# Designing a minibinder for an AB hydrolase-1 domain-containing protein

The target is an AB hydrolase-1 domain-containing protein from Adineta steineri.

Target sequence: MPHAKLSAENHNLDLYYELHGSGKTKIIFIMGLMTDGGAWFSQTSFFRDQPEYQCVSYDNRGCGRSSAPLTFKYTTTQMAKDALALIDHLKWTECDVVGVSMGGMIALEFALLAPERILSLTLLATHAGGIACVRENKCQ

Starting binder: MSKKRKIKVRIRELLVKGFDDDDEYIPILLIHVSNDGSDNILKWLLGNPDPSYIEDIEEVDDEVQALAELLKEILEKRQ

All structures and binding effects described here are predicted by computation, and none has been measured.

## The binder's second strand and second helix

Q: In round 1, what does N35Y do in the binder's second strand?

A: It ranks higher than the starting binder and becomes the template, the design that later changes build on. Asn35 only grazes the target's Leu119, whereas Tyr35 lies against Ile118 and forms a backbone hydrogen bond with Leu119. The ring may help secure this end of the strand. The binder also repositions, trading contacts elsewhere, so the gain need not be purely local.

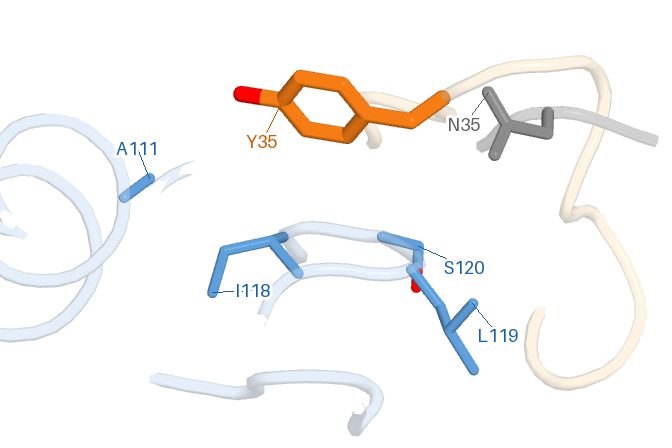
N35Y near the target's Ile118, Leu119 and Ser120, with the old side chain gray, the new one orange and target residues blue. Here and below, any dashes link polar atoms that lie close in one sampled model; the description keeps to bonds found in a majority of the models.

Q: Round 2 tries R78G, at the end of the second helix. How does it fare?

A: The ranking is about level, and the template stays. Arg78 rests against the target's Leu112 and hydrogen-bonds to its backbone, while glycine, with no side chain, only brushes Pro115 and Glu116. As the binder shifts, its His32 regains a hydrogen bond to the target's Thr122 and its Arg5 loses backbone partners. These trades may cancel.

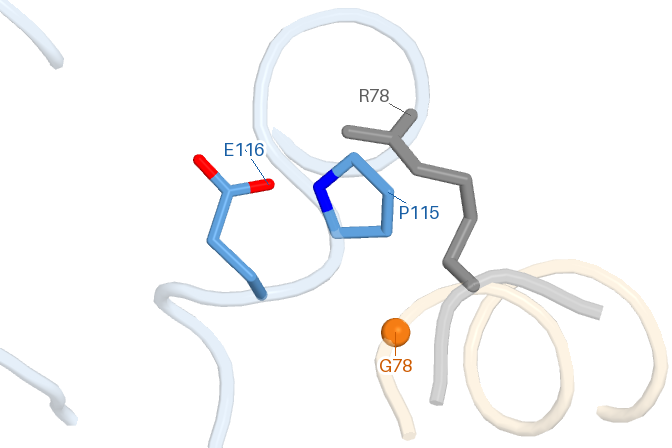
R78G beside the target's Pro115 and Glu116, with the old binder laid onto the new pose.

Q: What happens in round 3, with V33I in the strand and L71K in the second helix?

A: The pair ranks far lower and is dropped. In the template, Val33 pairs with the target's Leu121 through the backbone and also nestles against it, while Leu71 meets the target's Leu108. The variant cannot be placed reliably, so its contacts are unknown. A charged lysine could be costly among leucines, and isoleucine could crowd the strand, but neither effect is isolated.

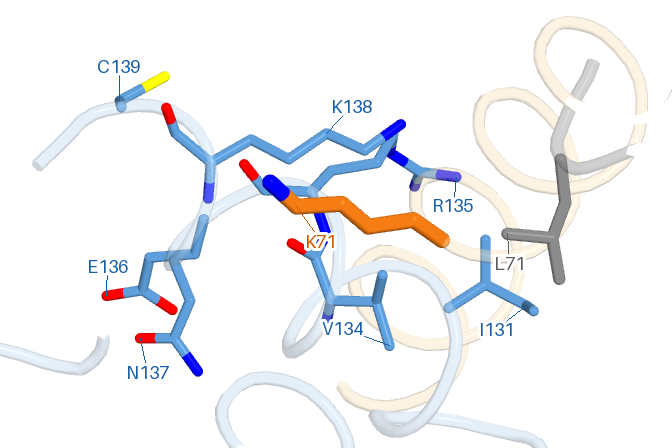
L71K laid onto the earlier design's pose, with target residues including Ile131, Val134 and Arg135.

## The first helix and the pairing strand

Q: Round 4 brings I41L and P49M to the first helix. What is the result?

A: Together they are predicted to stabilize the complex, and both enter the template. Leu41 touches the same target residues as Ile41: Ile27, Phe47 and Asp96. Pro49 has no lasting contact, and Met49 just reaches the target's Gln43. The binder resettles, with its Asn48 now hydrogen-bonding to Gln43 and the Ser42 backbone. Leucine and methionine both suit helices better than the residues they replace, which may help, though the credit cannot be divided.

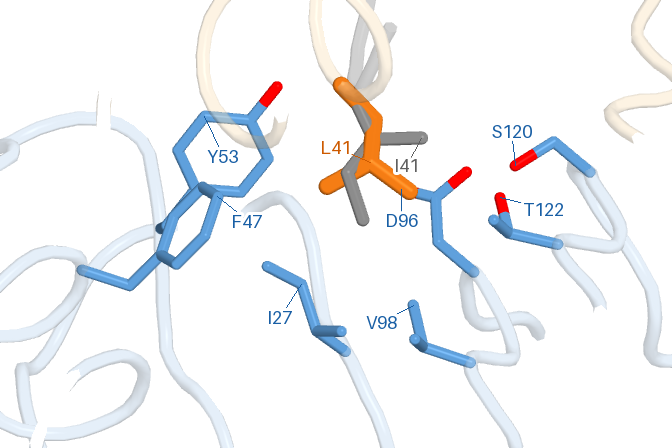
I41L among target residues including Ile27, Phe47, Tyr53 and Asp96.

Q: How do H32Y in the strand and L75F in the second helix perform in round 5?

A: This variant ranks lower, so neither change is kept. His32 hydrogen-bonds to the target's Thr122; Tyr32 instead leans on Ser120. Phe75 spreads across the target's Ile118 through Leu121, where Leu75 makes only glancing contact. Meanwhile, the binder's Leu70, Leu71 and Ile74 each lose a target contact. The bulky ring may lever the helix away, or the missing hydrogen bond may matter more.

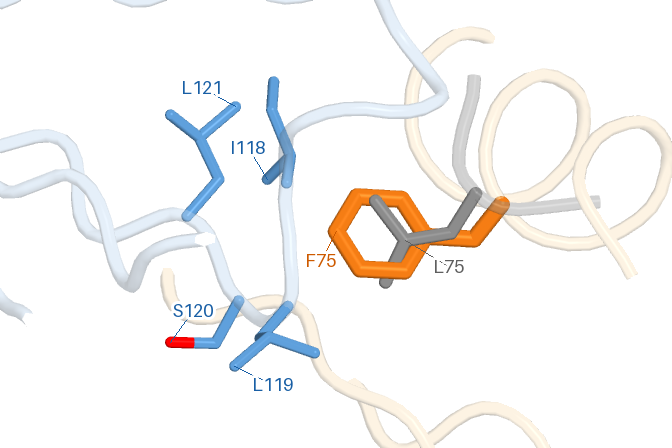
L75F against the target's Ile118, Leu119, Ser120 and Leu121.

Q: Round 6 combines L29F in the strand with L45F in the first helix. What follows?

A: The pair is predicted to destabilize the complex greatly and is discarded. Phe29 retains the backbone hydrogen bond to the target's Ala125 and adds contact with His127. Phe45 gives up leucine's contact with the target's Thr122 and finds no steady replacement. The binder's Leu41 and Trp44 also lose contacts, suggesting a poorly seated helix, though either ring could be responsible.

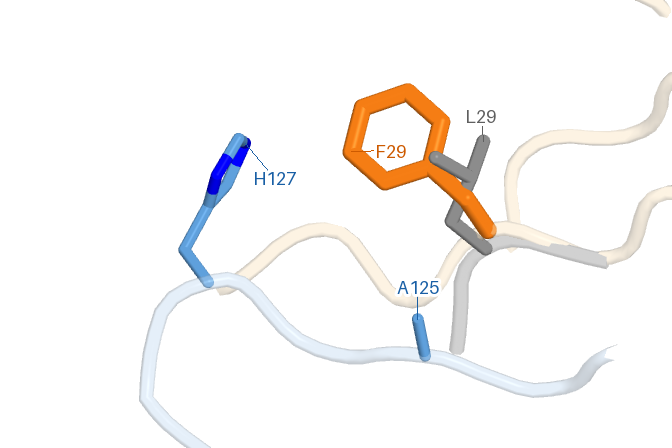
L29F beside the target's Ala125 and His127.

Q: What about L30M, in the strand, in round 7?

A: It ranks lower, and Leu30 stays. Both side chains lie against the target's Thr122 and Leu124. The losses appear in the first helix, where Leu45 leaves the target's Thr122 and Asn48 loses its hydrogen bonds to Ser42 and Gln43. Branched leucine may support that helix better than flexible methionine does.

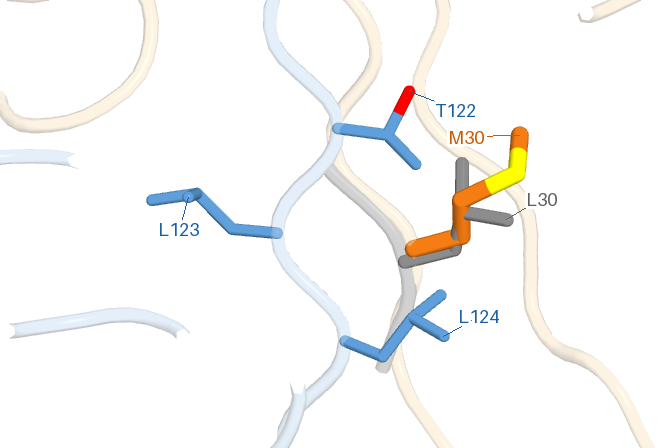
L30M alongside the target's Thr122, Leu123 and Leu124.

Q: Round 8 makes the neighboring change L29M. How does it rank?

A: It ranks far lower and is set aside. The backbone hydrogen bond to the target's Ala125 survives, but the binder's Trp44 loses the target's Gln50 and Tyr53, and Asn48 loses its bond to Ser42. Nothing in position 29's own contacts explains such a drop. Leucine's shape may matter for the binder's internal packing.

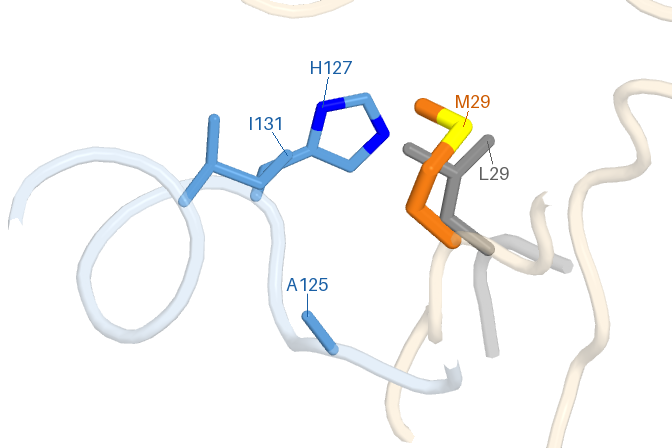
L29M near the target's Ala125, His127 and Ile131.

Q: What does L45V do to the first helix in round 9?

A: The model predicts a large destabilization, so Leu45 remains. Leucine contacts the target's Thr122, whereas valine touches Val98, and the binder's Asn48 comes away from the target's Gln43. Valine is shorter and less comfortable in a helix. With phenylalanine also part of a much lower-ranked variant, this site seems to favor leucine's size and shape.

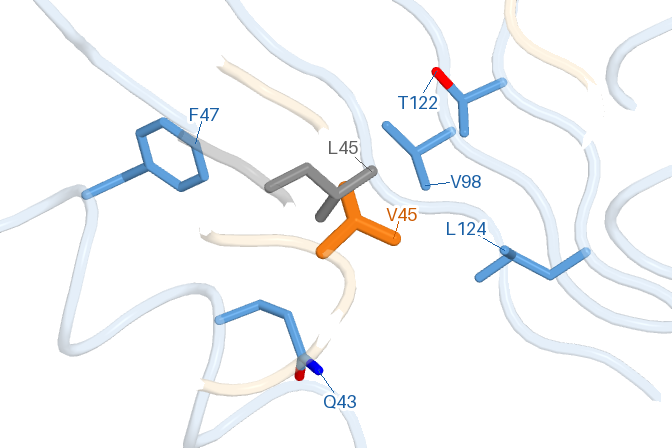
L45V among the target's Gln43, Phe47, Val98, Thr122 and Leu124.

## The rim of the interface

Q: Round 10 introduces a negative charge in the first helix with N40D. What is its effect?

A: The ranking hardly moves, and Asn40 is retained. Asparagine and aspartate both merely skim the target's Tyr53, so the charge probably has little to interact with. Farther away, the binder's Ile74 loses contact with the target's Pro115 at no evident cost.

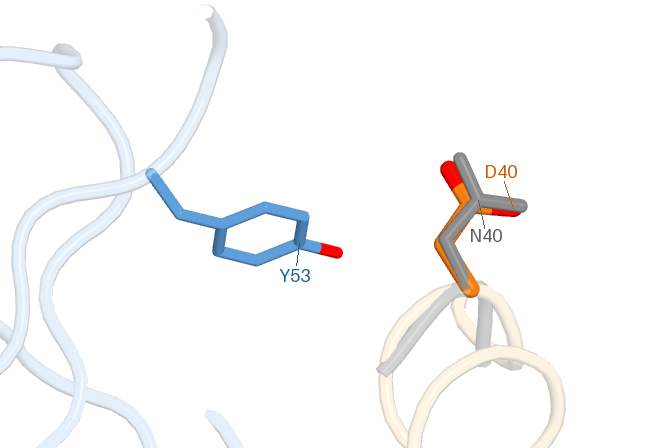
N40D next to the target's Tyr53.

Q: How does P27S, in the second strand, fare in round 11?

A: Predicted stability is essentially unchanged, as is the template. Pro27 lightly touches the target's Ala125 and Thr126. Ser27 extends that faint contact to His127 and Ala128 without forming a firm interaction, which suggests that neither side chain contributes much.

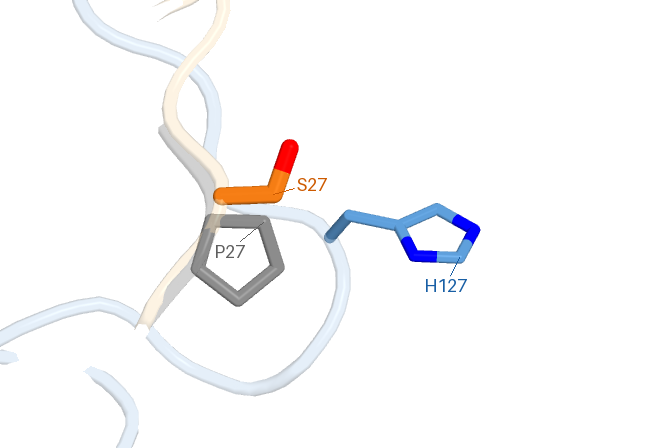
P27S near the target's His127.

## The contact faces of the helices

Q: Round 12 returns to the end of the second helix with R78Q. What happens?

A: It ranks far lower and is not adopted. In this template, Arg78 forms a salt bridge with the target's Glu94, lies against Pro115, Glu116 and Ile118, and hydrogen-bonds to the Ile118 backbone. Gln78 touches Leu112 instead. The binder moves, breaking the hydrogen bonds from its His32 and Asn48 to the target. That rearrangement may contribute, since glycine shows in round 2 that removing arginine is not always costly.

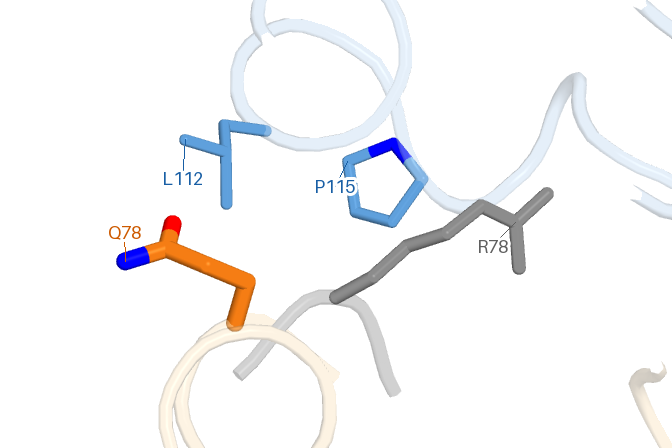
R78Q near the target's Leu112 and Pro115, with the old binder laid onto the new pose.

Q: What comes of L70T, in the same helix, in round 13?

A: The change is predicted to destabilize the complex, and Leu70 is kept. Leucine sits against the target's Leu108, while the smaller, polar threonine holds no lasting contact. The binder shifts, again losing the His32 and Asn48 hydrogen bonds. A longer nonpolar side chain seems better suited to this hydrophobic surface.

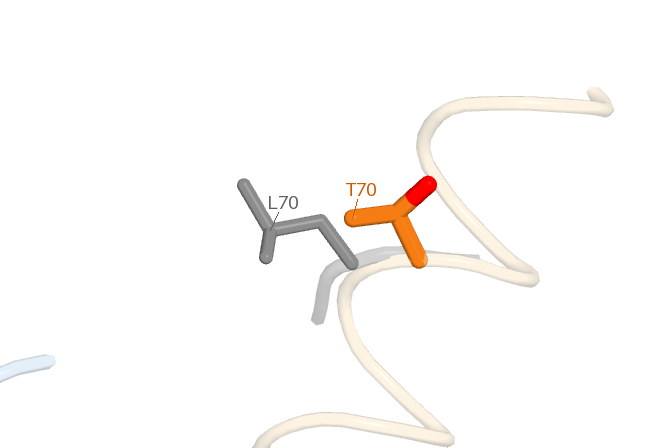
L70T with the old binder laid onto the new pose and no target residue close enough to be drawn.

Q: In round 14, what does N48A do in the first helix?

A: It ranks higher and joins the template. Asn48 hydrogen-bonds to the target's Gln43 and Ser42 backbone and contacts Phe46. Alanine gives up those bonds but fits against Gln43, Phe46 and Phe47. The binder's Phe19, Met49 and Leu67 also gain contacts, with the target's Ala39, Leu124 and Ile131 respectively. A small, helix-friendly side chain probably allows a closer fit against the aromatic rings, outweighing the lost polar bonds.

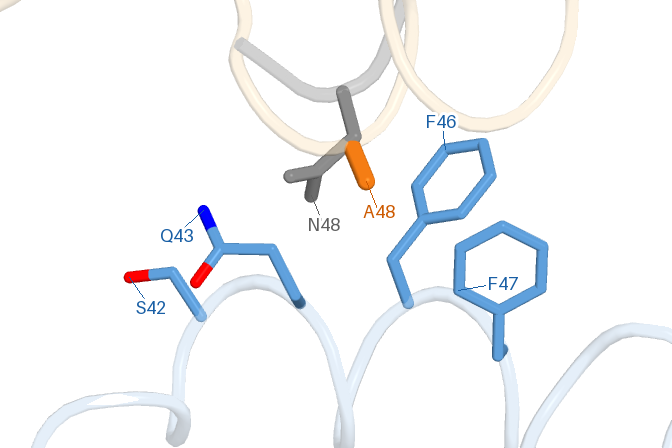
N48A facing the target's Ser42, Gln43, Phe46 and Phe47.

Q: Round 15 reverses a charge with R78E. How does it compare?

A: It ranks about the same, so the template stands. Glu78 rests on the target's Leu112, abandoning arginine's salt bridge to Glu94 and its contacts around Pro115 and Ile118. The binder's Arg5 picks up backbone hydrogen bonds to the target's Pro115 and Ile118, which might compensate. Yet the same happens with Gln78, so the contacts do not explain why the two fare so differently.

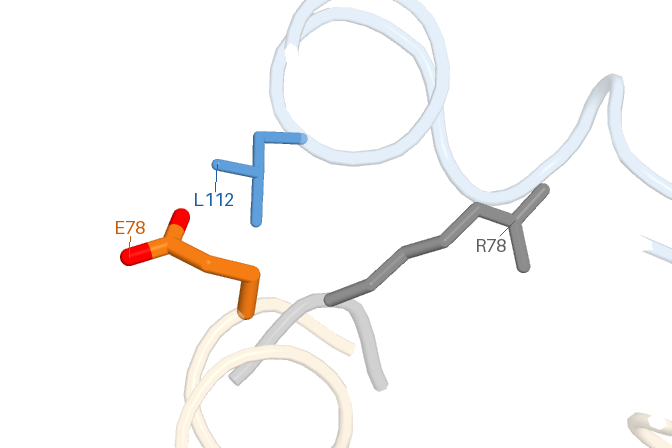
R78E beside the target's Leu112, with the old binder laid onto the new pose.

Q: Round 16 applies R78G to the current template. What is the outcome?

A: Here it is predicted to stabilize the complex, and it is carried forward. Glycine sheds the salt bridge to the target's Glu94 and the bond to the Ile118 backbone, only skimming Pro115 and Glu116. The binder's Val33 gains contact with the target's Leu121. Removing the side chain may let the strand settle, though that is uncertain. The contrast with round 2 shows that a change's effect can depend on the rest of the binder.

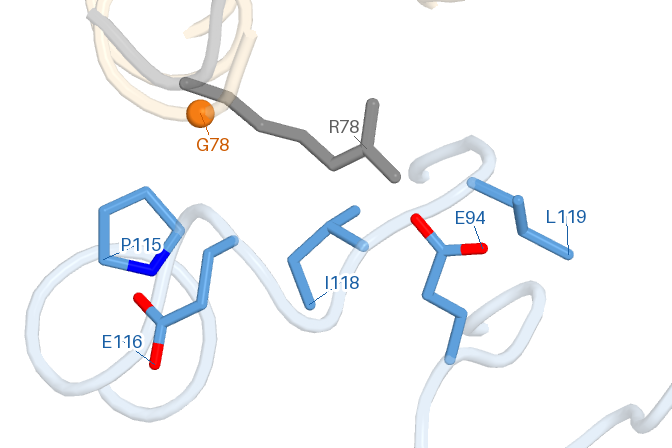
R78G with the target's Glu94, Pro115, Glu116, Ile118 and Leu119.

## What the target wants from a binder

The best design carries N35Y, I41L, N48A, P49M and R78G. It ranks far higher than the starting binder, and its interface is predicted with confidence.

Final binder: MSKKRKIKVRIRELLVKGFDDDDEYIPILLIHVSYDGSDNLLKWLLGAMDPSYIEDIEEVDDEVQALAELLKEILEKGQ

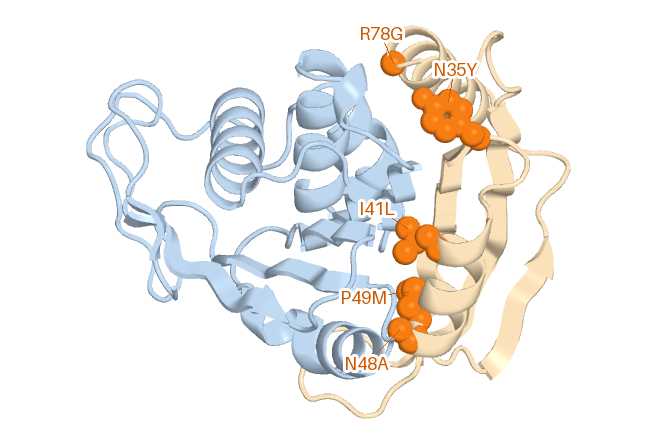
The whole final complex, with the target pale blue, the binder pale orange and side chains that differ from the start as orange spheres.

The predictions favor a strand pairing flanked by largely hydrophobic helix faces. The backbones of the binder's Leu29, Ile31 and Val33 bond to the target's Ala125, Leu123 and Leu121, and His32 hydrogen-bonds to Thr122. Leucine is preferred over methionine at binder positions 29 and 30. Tyrosine is favored over asparagine at 35, although it is not among the final model's main contacts.

In the first helix, Leu41 and Trp44 cover the target's Phe47 and Tyr53, and Met49 meets Leu124. Position 45 favors leucine against the target's Val98 and Thr122, while position 48 favors small alanine against Phe46 and Phe47.

In the second helix, nonpolar Leu67, Leu70, Leu71 and Ile74 meet the target's Leu108, Leu112, Leu123 and Ile131. Position 78 needs no salt bridge and does best as glycine in this setting. Binder positions 27 and 40 tolerate the changes tried.

The predictions argue against methionine at 29 or 30, valine at 45, threonine at 70 and glutamine at 78. They also disfavor V33I with L71K, H32Y with L75F, and L29F with L45F, though those changes are judged only as pairs.